# Binding along a helix and a strand edge of HypA

The surface this binder covers on HypA, a hydrogenase maturation factor from Helicobacter, consists of the N-terminal helix and the neighboring C-terminal strand. The 69-residue minibinder lays an N-terminal loop and helix across them and pairs its third strand with the target's, backbone to backbone. All structures and binding effects here are computed, and none has been tested experimentally.

Target sequence: MHEYSVVAALLETCMEYLESNNATAVTSIKISIGQRANIDKTLLESAFDVLKADFPQISNAKIDIITKKLMLTCKDCGGEFHNLSNPTYPFCNGKNTQITQGRDILLESLELEIKEKK

Starting binder: QILKLFFKFIFLAKKLRKEIKKYGKDGFFEFEAEKDGKKYKLKVKRYYDKDKGTTRIRIEFKIIEEENQ

Predicted complex (target, then binder):
């Protein structure tokens, strides 16, 4: 399942932040899913809940998953638009456009907790 | 493979540790880093939570595109 692989990569990333900072837990995670990322948010949430159980430092973390619209930018004039069906910028009719947002899965924020030992 | 999807954020973890050591105390700071032609801004808040008796580090990530250096 593609979503399970995404969560596995997220958990590995979280473990690196824990280890690099000598943190004891991840308490909060926020990620964004691009419109063209082909990721089911509900399945991703379910995969996270299943897979995090094997990671005591992450198992109590809350995840917030937001979605981002696809954004295209016209290279001719710099205008931005969202039309998936027609890659032509409607104001200048430029066809030299590129996707500038909405293809990726991104880590937006992370919260770490450090418990002091006595 | 999909395991490299977050590789750039793993790189940023190491940069974060270095910046936190330089800052040295509770508060807010931010720094920029570059990986694979993309520029990132990290906003970091570190504080002590008296109710839980723990230190918290909150990190926000933003991708920045710049046309000039």
């Amino acid at each position: 399942m593609h979503e399970y692989s995404v969560v596995a990569a997220l958990l590995e990333t979280c473990m690196e932040y824990l280890e690099s900072n000598n943190a004891t837990a991840v308490t909060s995670i926020k990620i964004s899913i691009g419109q063209r990322a082909n990721i089911d948010k509900t399945l991703l949430e379910s995969a996270f809940d299943v897979l995090k159980a094997d990671f005591p430092q992450i198992s109590n973390a809350k995840i917030d998953i937001i979605t981002k619209k696809l954004m295209l930018t016209c290279k001719d004039c710099g205008g931005e638009f969202h039309n998936l069906s027609n890659p032509t910028y409607p104001f200048c009719n430029g066809k030299n456009t590129q996707i500038t947002q909405g293809r990726d899965i991104l880590l937006e924020s992370l919260e770490l907790e450090i418990k002091e030992k006595k | 493979q999909i395991l490299k999807l977050f590789f750039k954020f793993i790189f940023l973890a190491k940069k974060l540790r270095k910046e936190i050591k330089k800052y040295g105390k509770d508060g807010f700071f931010e720094f920029e880093a570059e990986k694979d032609g993309k520029k990132y801004k990290l906003k970091v808040k570190r504080y002590y939570d008296k109710d839980k008796g723990t230190t918290r580090i909150r990190i926000e990530f933003k991708i920045i595109e710049e046309e000039n250096q």

At each step, a script makes several mutations in the incumbent, the best design so far.

## The helix face and the strand edge

Step 1 introduces F9Y, L16I and R58N, and predicted binding comes out about equal to the incumbent's. In the binder's helix, Tyr9 keeps its packing against the target's Leu106 and Leu107 and adds a hydrogen bond to the Leu107 backbone, while Ile16 still rests on the target's Tyr17. On the binder's strand, Asn58 gives up a salt bridge to the target's Glu111. Gains and losses may cancel, and the starting design stays.

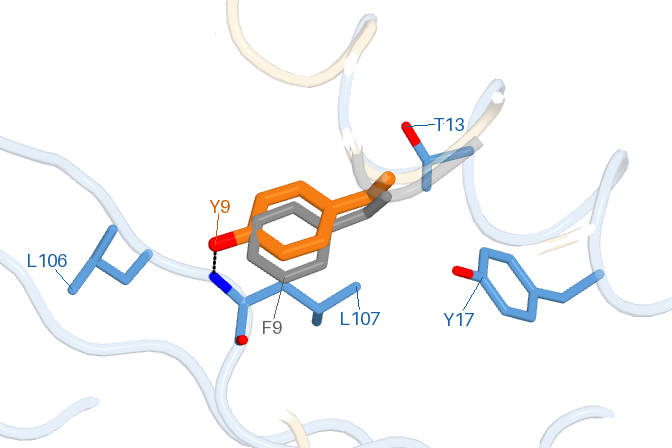
F9Y beside the target's Tyr17, Leu106 and Leu107, with the old side chain gray, the new one orange and target residues blue. Dashes in these pictures mark polar contacts in a single prediction; the text goes by what most predictions agree on, which may be fewer bonds.

In step 2's L16N, Y47F and I63S variant, modeled recognition of the target is far poorer. The binder's Asn16 leaves the target's Tyr17, Phe47 lacks the hydroxyl that bonded to the target's Glu111, and Ser63 loses the target's Leu106. Leucine and isoleucine both reach the Tyr17 ring, so position 16 may need a nonpolar side chain.

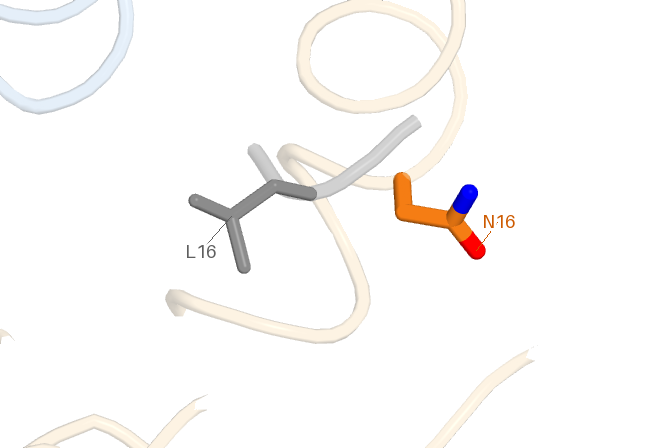
L16N, with the old binder laid onto the new pose and no target residue close enough to draw.

With I2P, I57T and I63G in step 3, predicted affinity rises, and this variant becomes the incumbent. The mutated sites hardly explain it. Of the target's His2, Ser5 and Val6, the binder's Pro2 retains only Ser5; Thr57 keeps the backbone bond to the target's Leu112, and Gly63 lets go of its Leu106. The gain may lie elsewhere: the binder's Leu16 now touches the target's Asn21, and its Lys25 and Arg46 reach the target's Glu116, the arginine through a salt bridge.

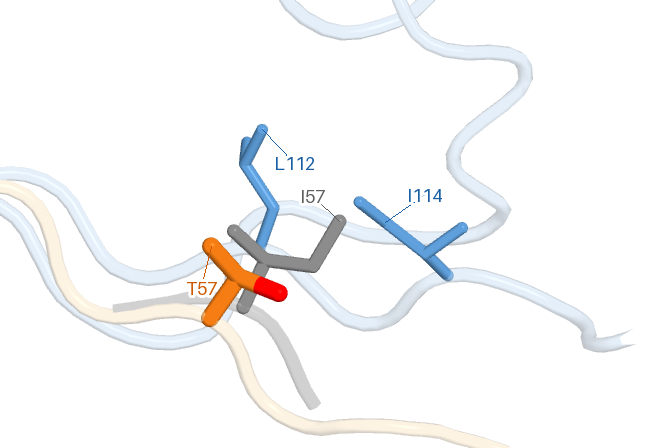
I57T beside the target's Leu112 and Ile114.

## The binder's loops

Relative to the incumbent, step 4's L5K, F6L and T55S make an equivalent binder in the prediction, and are not kept. The binder's Lys5 trades the target's Val6 and Ile105 for Asp104, a suitable neighbor for a positive charge. Where the binder's Phe6 spanned the target's helix and strand, the smaller leucine touches only Ile105, at surprisingly little net cost. Ser55 preserves the threonine's bonds to the target's Ile114 and Glu116.

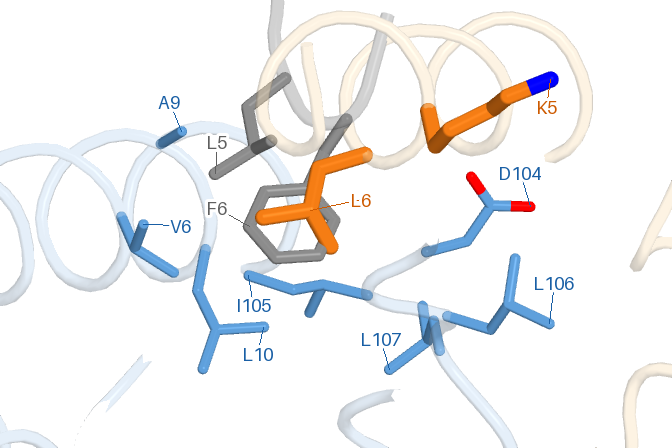
F6L and L5K near the target's Val6, Ala9, Leu10, Asp104 and Ile105.

With K25F, E66K and N68T in step 5, computed binding comes out weaker. The binder's Phe25 loses the target's Glu116, an acid better suited to lysine, and Thr68 drops the asparagine's hydrogen bond to the target's Gln98. Position 66 has no lasting contact before or after, so the other two sites offer the more visible explanation.

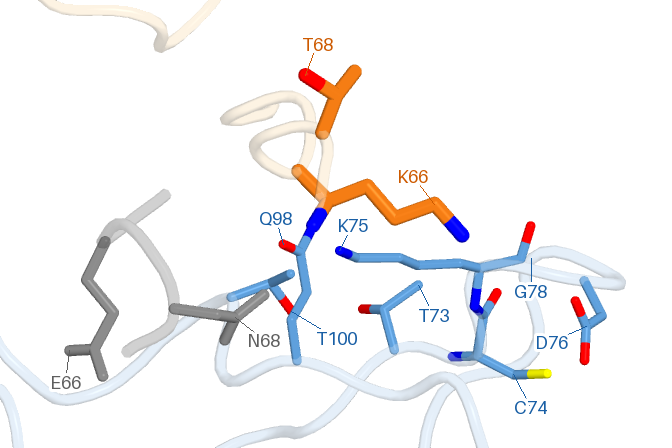
E66K and N68T near the target's Lys75, Asp76, Gln98 and Thr100, with the old binder laid onto the new pose.

## The paired strand

In step 6's K8L, R58P and E60L variant, predicted recognition is far poorer. All three original side chains only graze the target, yet the variant has no reliably placed binding position. Proline is the natural suspect: it lacks a backbone NH and could distort the binder's pairing strand, whereas asparagine at 58 was tolerated.

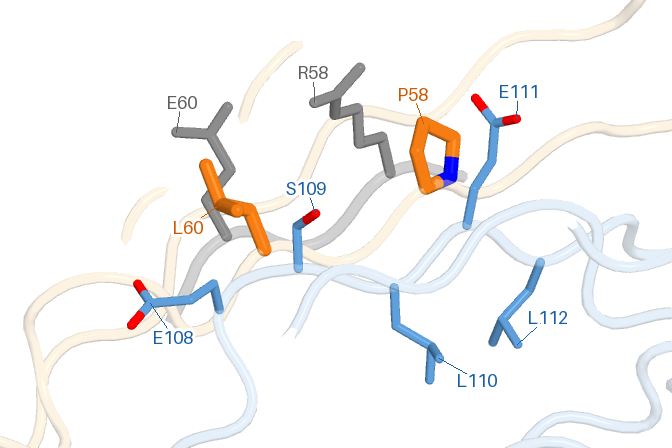
R58P and E60L along the target's Glu108 to Leu112, with the variant laid onto the earlier design's pose.

With R17E, F61H and E65V in step 7, predicted affinity falls sharply, and again the modeled placement is too uncertain to read new contacts. In the incumbent, the binder's Arg17 bonds through its backbone to the target's Asn21, and Glu65 is marginal. Its Phe61 lies against the target's Tyr17, Leu107, Glu108 and Ser109, tying helix to strand. A smaller, more polar ring plausibly fills that site badly.

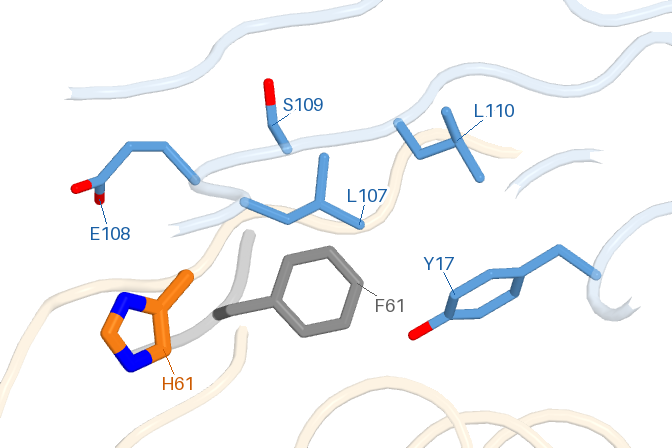
F61H beside the target's Tyr17 and Leu107 to Leu110.

Step 8's Y48H, T55W and F61E make a much poorer predicted binder, also without a dependable docked structure. Before mutation, the binder's Tyr48 and Thr55 both contact the target's Glu116. Tryptophan may crowd that corner, and glutamate at 61 would put a charge against the target's Leu107. Either could account for the loss.

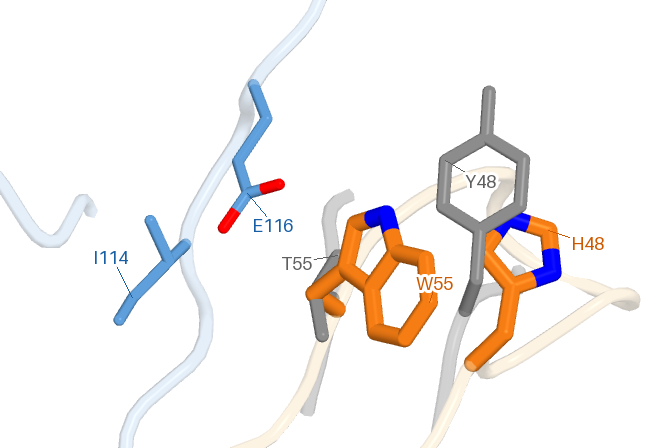
T55W and Y48H near the target's Ile114 and Glu116.

## The N-terminal segment and the strand's side chains

With L5K, F9Q and T55S in step 9, predicted binding comes out stronger, giving a new incumbent. The binder's Gln9 releases the target's Leu106 but hydrogen-bonds to the Leu107 backbone. Lys5 loses steady contact, and Ser55 keeps its bonds. Nearby, the binder's Phe6 shifts toward the target's His2 and Val6, and Phe7 now sits between the target's helix and strand. L5K and T55S brought no gain alongside F6L, which points to F9Q without isolating it. Tyr9 made the same backbone bond, so the loop's repacking may matter more.

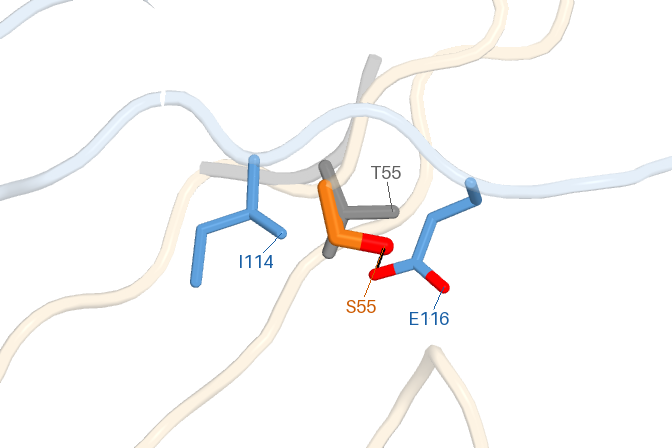
T55S beside the target's Ile114 and Glu116.

In step 10's F6L, F7R and I59L variant, modeled recognition is far poorer. The binder's Phe7 had filled a largely nonpolar patch that includes the target's Val6, Leu10, Ile31, Ile105 and Leu107. Charged Arg7 abandons it, a likely source of the loss. The binder's Leu6 touches just the target's Ala9 and Leu10, while Leu59 keeps its backbone bond and adds packing on the target's Tyr17 and Leu110.

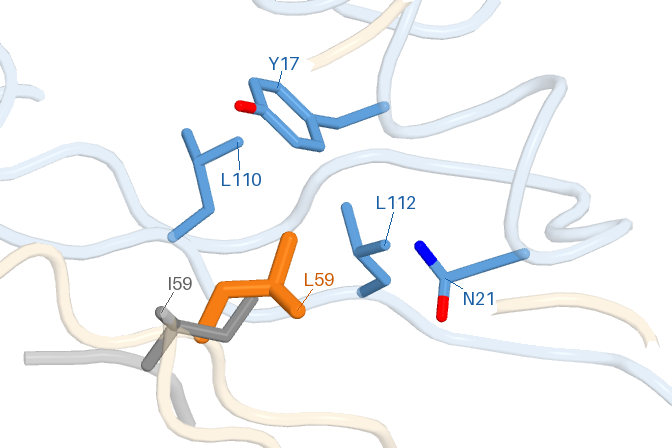
I59L among the target's Tyr17, Asn21, Leu110 and Leu112.

With T57V, I59L and E66L in step 11, computed affinity falls steeply. The binder shifts on the target, though Val57 keeps the threonine's contacts and Leu59 again reaches the target's Tyr17. In this incumbent, the binder's Glu66 forms a salt bridge with the target's Arg103 and hydrogen bonds to the backbone from Gly102 to Asp104. Leucine can do neither, which may leave the tail unanchored.

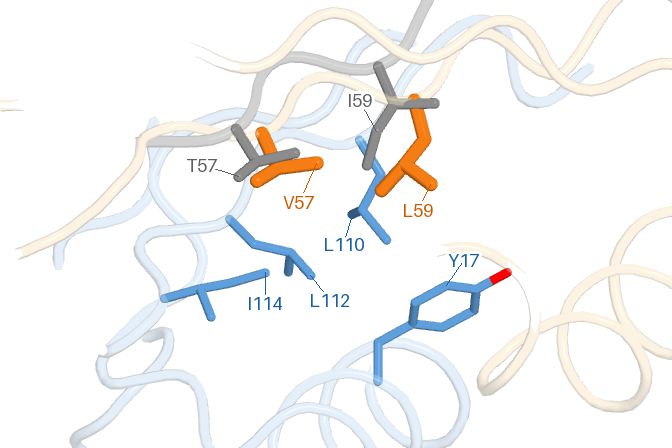
I59L and T57V beside the target's Tyr17, Leu110, Leu112 and Ile114.

Step 12's F6L, I10A and G53N leave an equivalent binder in the model, so the incumbent stands. The binder's Leu6 rests on the target's Ala9 and Leu107, and short Ala10 keeps the target's Thr13 while losing Glu12 and Glu16. The binder's Phe7 also sheds some packing. Asn53 adds a side-chain hydrogen bond to the target's Glu116 backbone, perhaps offsetting these losses.

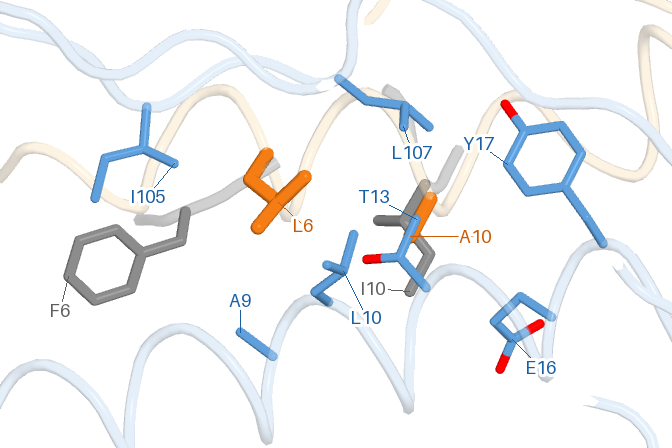
F6L and I10A near the target's Ala9, Thr13, Glu16 and Leu107, with the old binder laid onto the new pose.

With E32S, T54I and I59L in step 13, predicted binding comes out weaker. The binder's position 32 stays off the interface, but Ile54 lacks the hydroxyl that bonded to the target's Glu113. Leu59 trades the target's Leu112 for Tyr17 and Leu110. I59L has accompanied a loss each time despite its added packing, possibly because β-branched isoleucine suits a strand better.

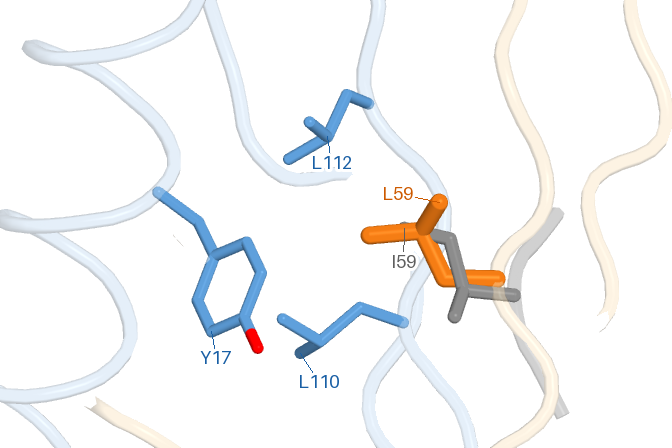
I59L beside the target's Tyr17, Leu110 and Leu112.

## Aromatic contacts and the polar rim

In step 14's L12K, F61H and E65K variant, predicted recognition is much poorer. The binder's positions 12 and 65 have little or no contact either way. His61 keeps its backbone bond to the target's Glu108, but packs only on Leu107 and no longer reaches Tyr17. This strengthens the inference that the site needs a large nonpolar ring.

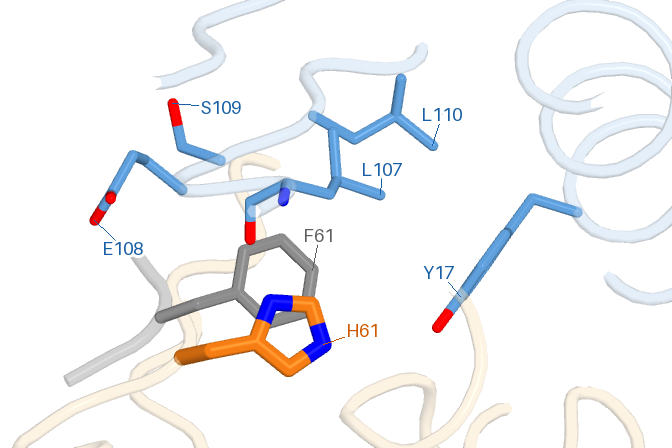
F61H beside the target's Tyr17, Leu107, Glu108 and Ser109.

With R46D, T54I and E65D in step 15, modeled affinity falls a long way. The binder's Asp46 loses the salt bridge to the target's Glu116, and Ile54 again forfeits the hydrogen bond to its Glu113. Asp65 makes no lasting contact. Removing partners for both target acids probably compounds the damage.

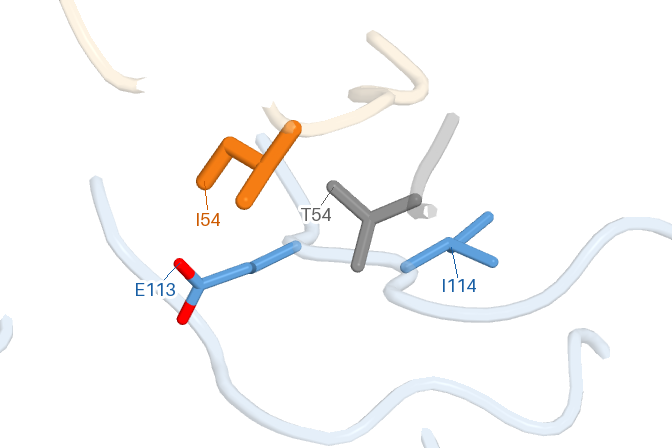
T54I beside the target's Glu113 and Ile114, with the old binder laid onto the new pose.

Relative to the incumbent, step 16's F7V, L12I and Q69N make a poorer predicted binder. The binder's Ile12 and Asn69 only brush the target. Val7 is nonpolar but loses the whole patch that phenylalanine occupied, suggesting that size matters here as well as chemistry.

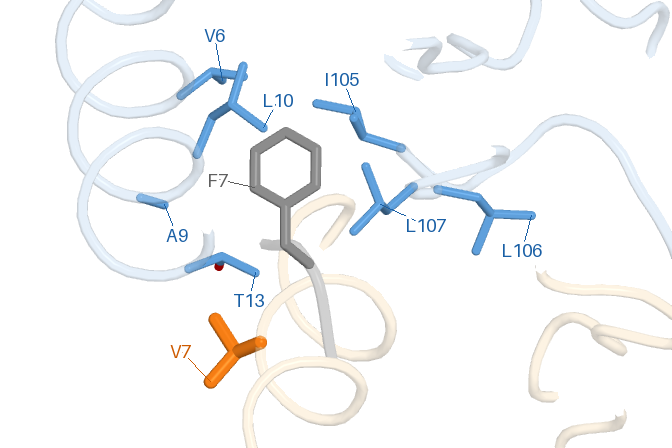
F7V near the target's Val6, Leu10, Thr13, Ile105 and Leu107.

## The interface as a whole

The best design is the step 9 variant, carrying I2P, I57T and I63G along with L5K, F9Q and T55S. It is predicted to bind better than the start, with a confidently modeled interface.

Final binder: QPLKKFFKQIFLAKKLRKEIKKYGKDGFFEFEAEKDGKKYKLKVKRYYDKDKGTSRTRIEFKGIEEENQ

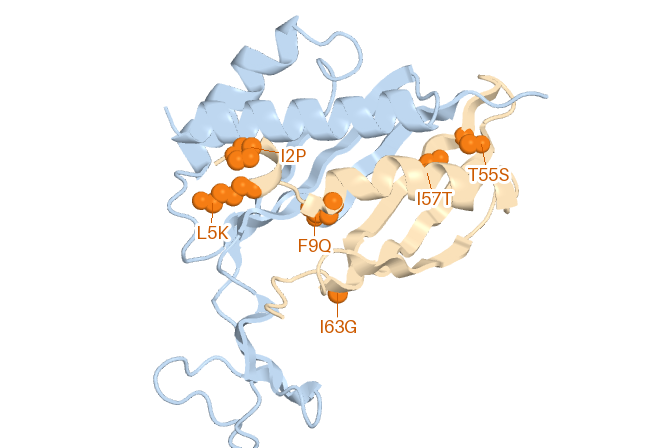
The final complex, with the target pale blue, the binder pale orange and side chains that differ from the start as orange spheres.

Most mutations were tried in groups, so the preferences at single positions are inferences. The predictions favor a binder strand paired with the target from Glu108 to Glu116, with phenylalanines at binder positions 7 and 61 bridging the target's helix and strand. They also favor a nonpolar residue at 16 against the target's Tyr17, isoleucine at 59, and glutamine at 9 bonding to the target's Leu107 backbone. Binder positions 6 and 10 appear more forgiving.

At the rim, the models favor complementary polar groups on the binder: Arg46, Lys25 and a small hydroxyl side chain at 55 for the target's Glu116, Thr54 for its Glu113, and Glu66 for its Arg103 loop. They disfavor proline in the pairing strand, smaller or charged replacements for Phe7 and Phe61, and nonpolar or like-charged substitutes for these polar partners.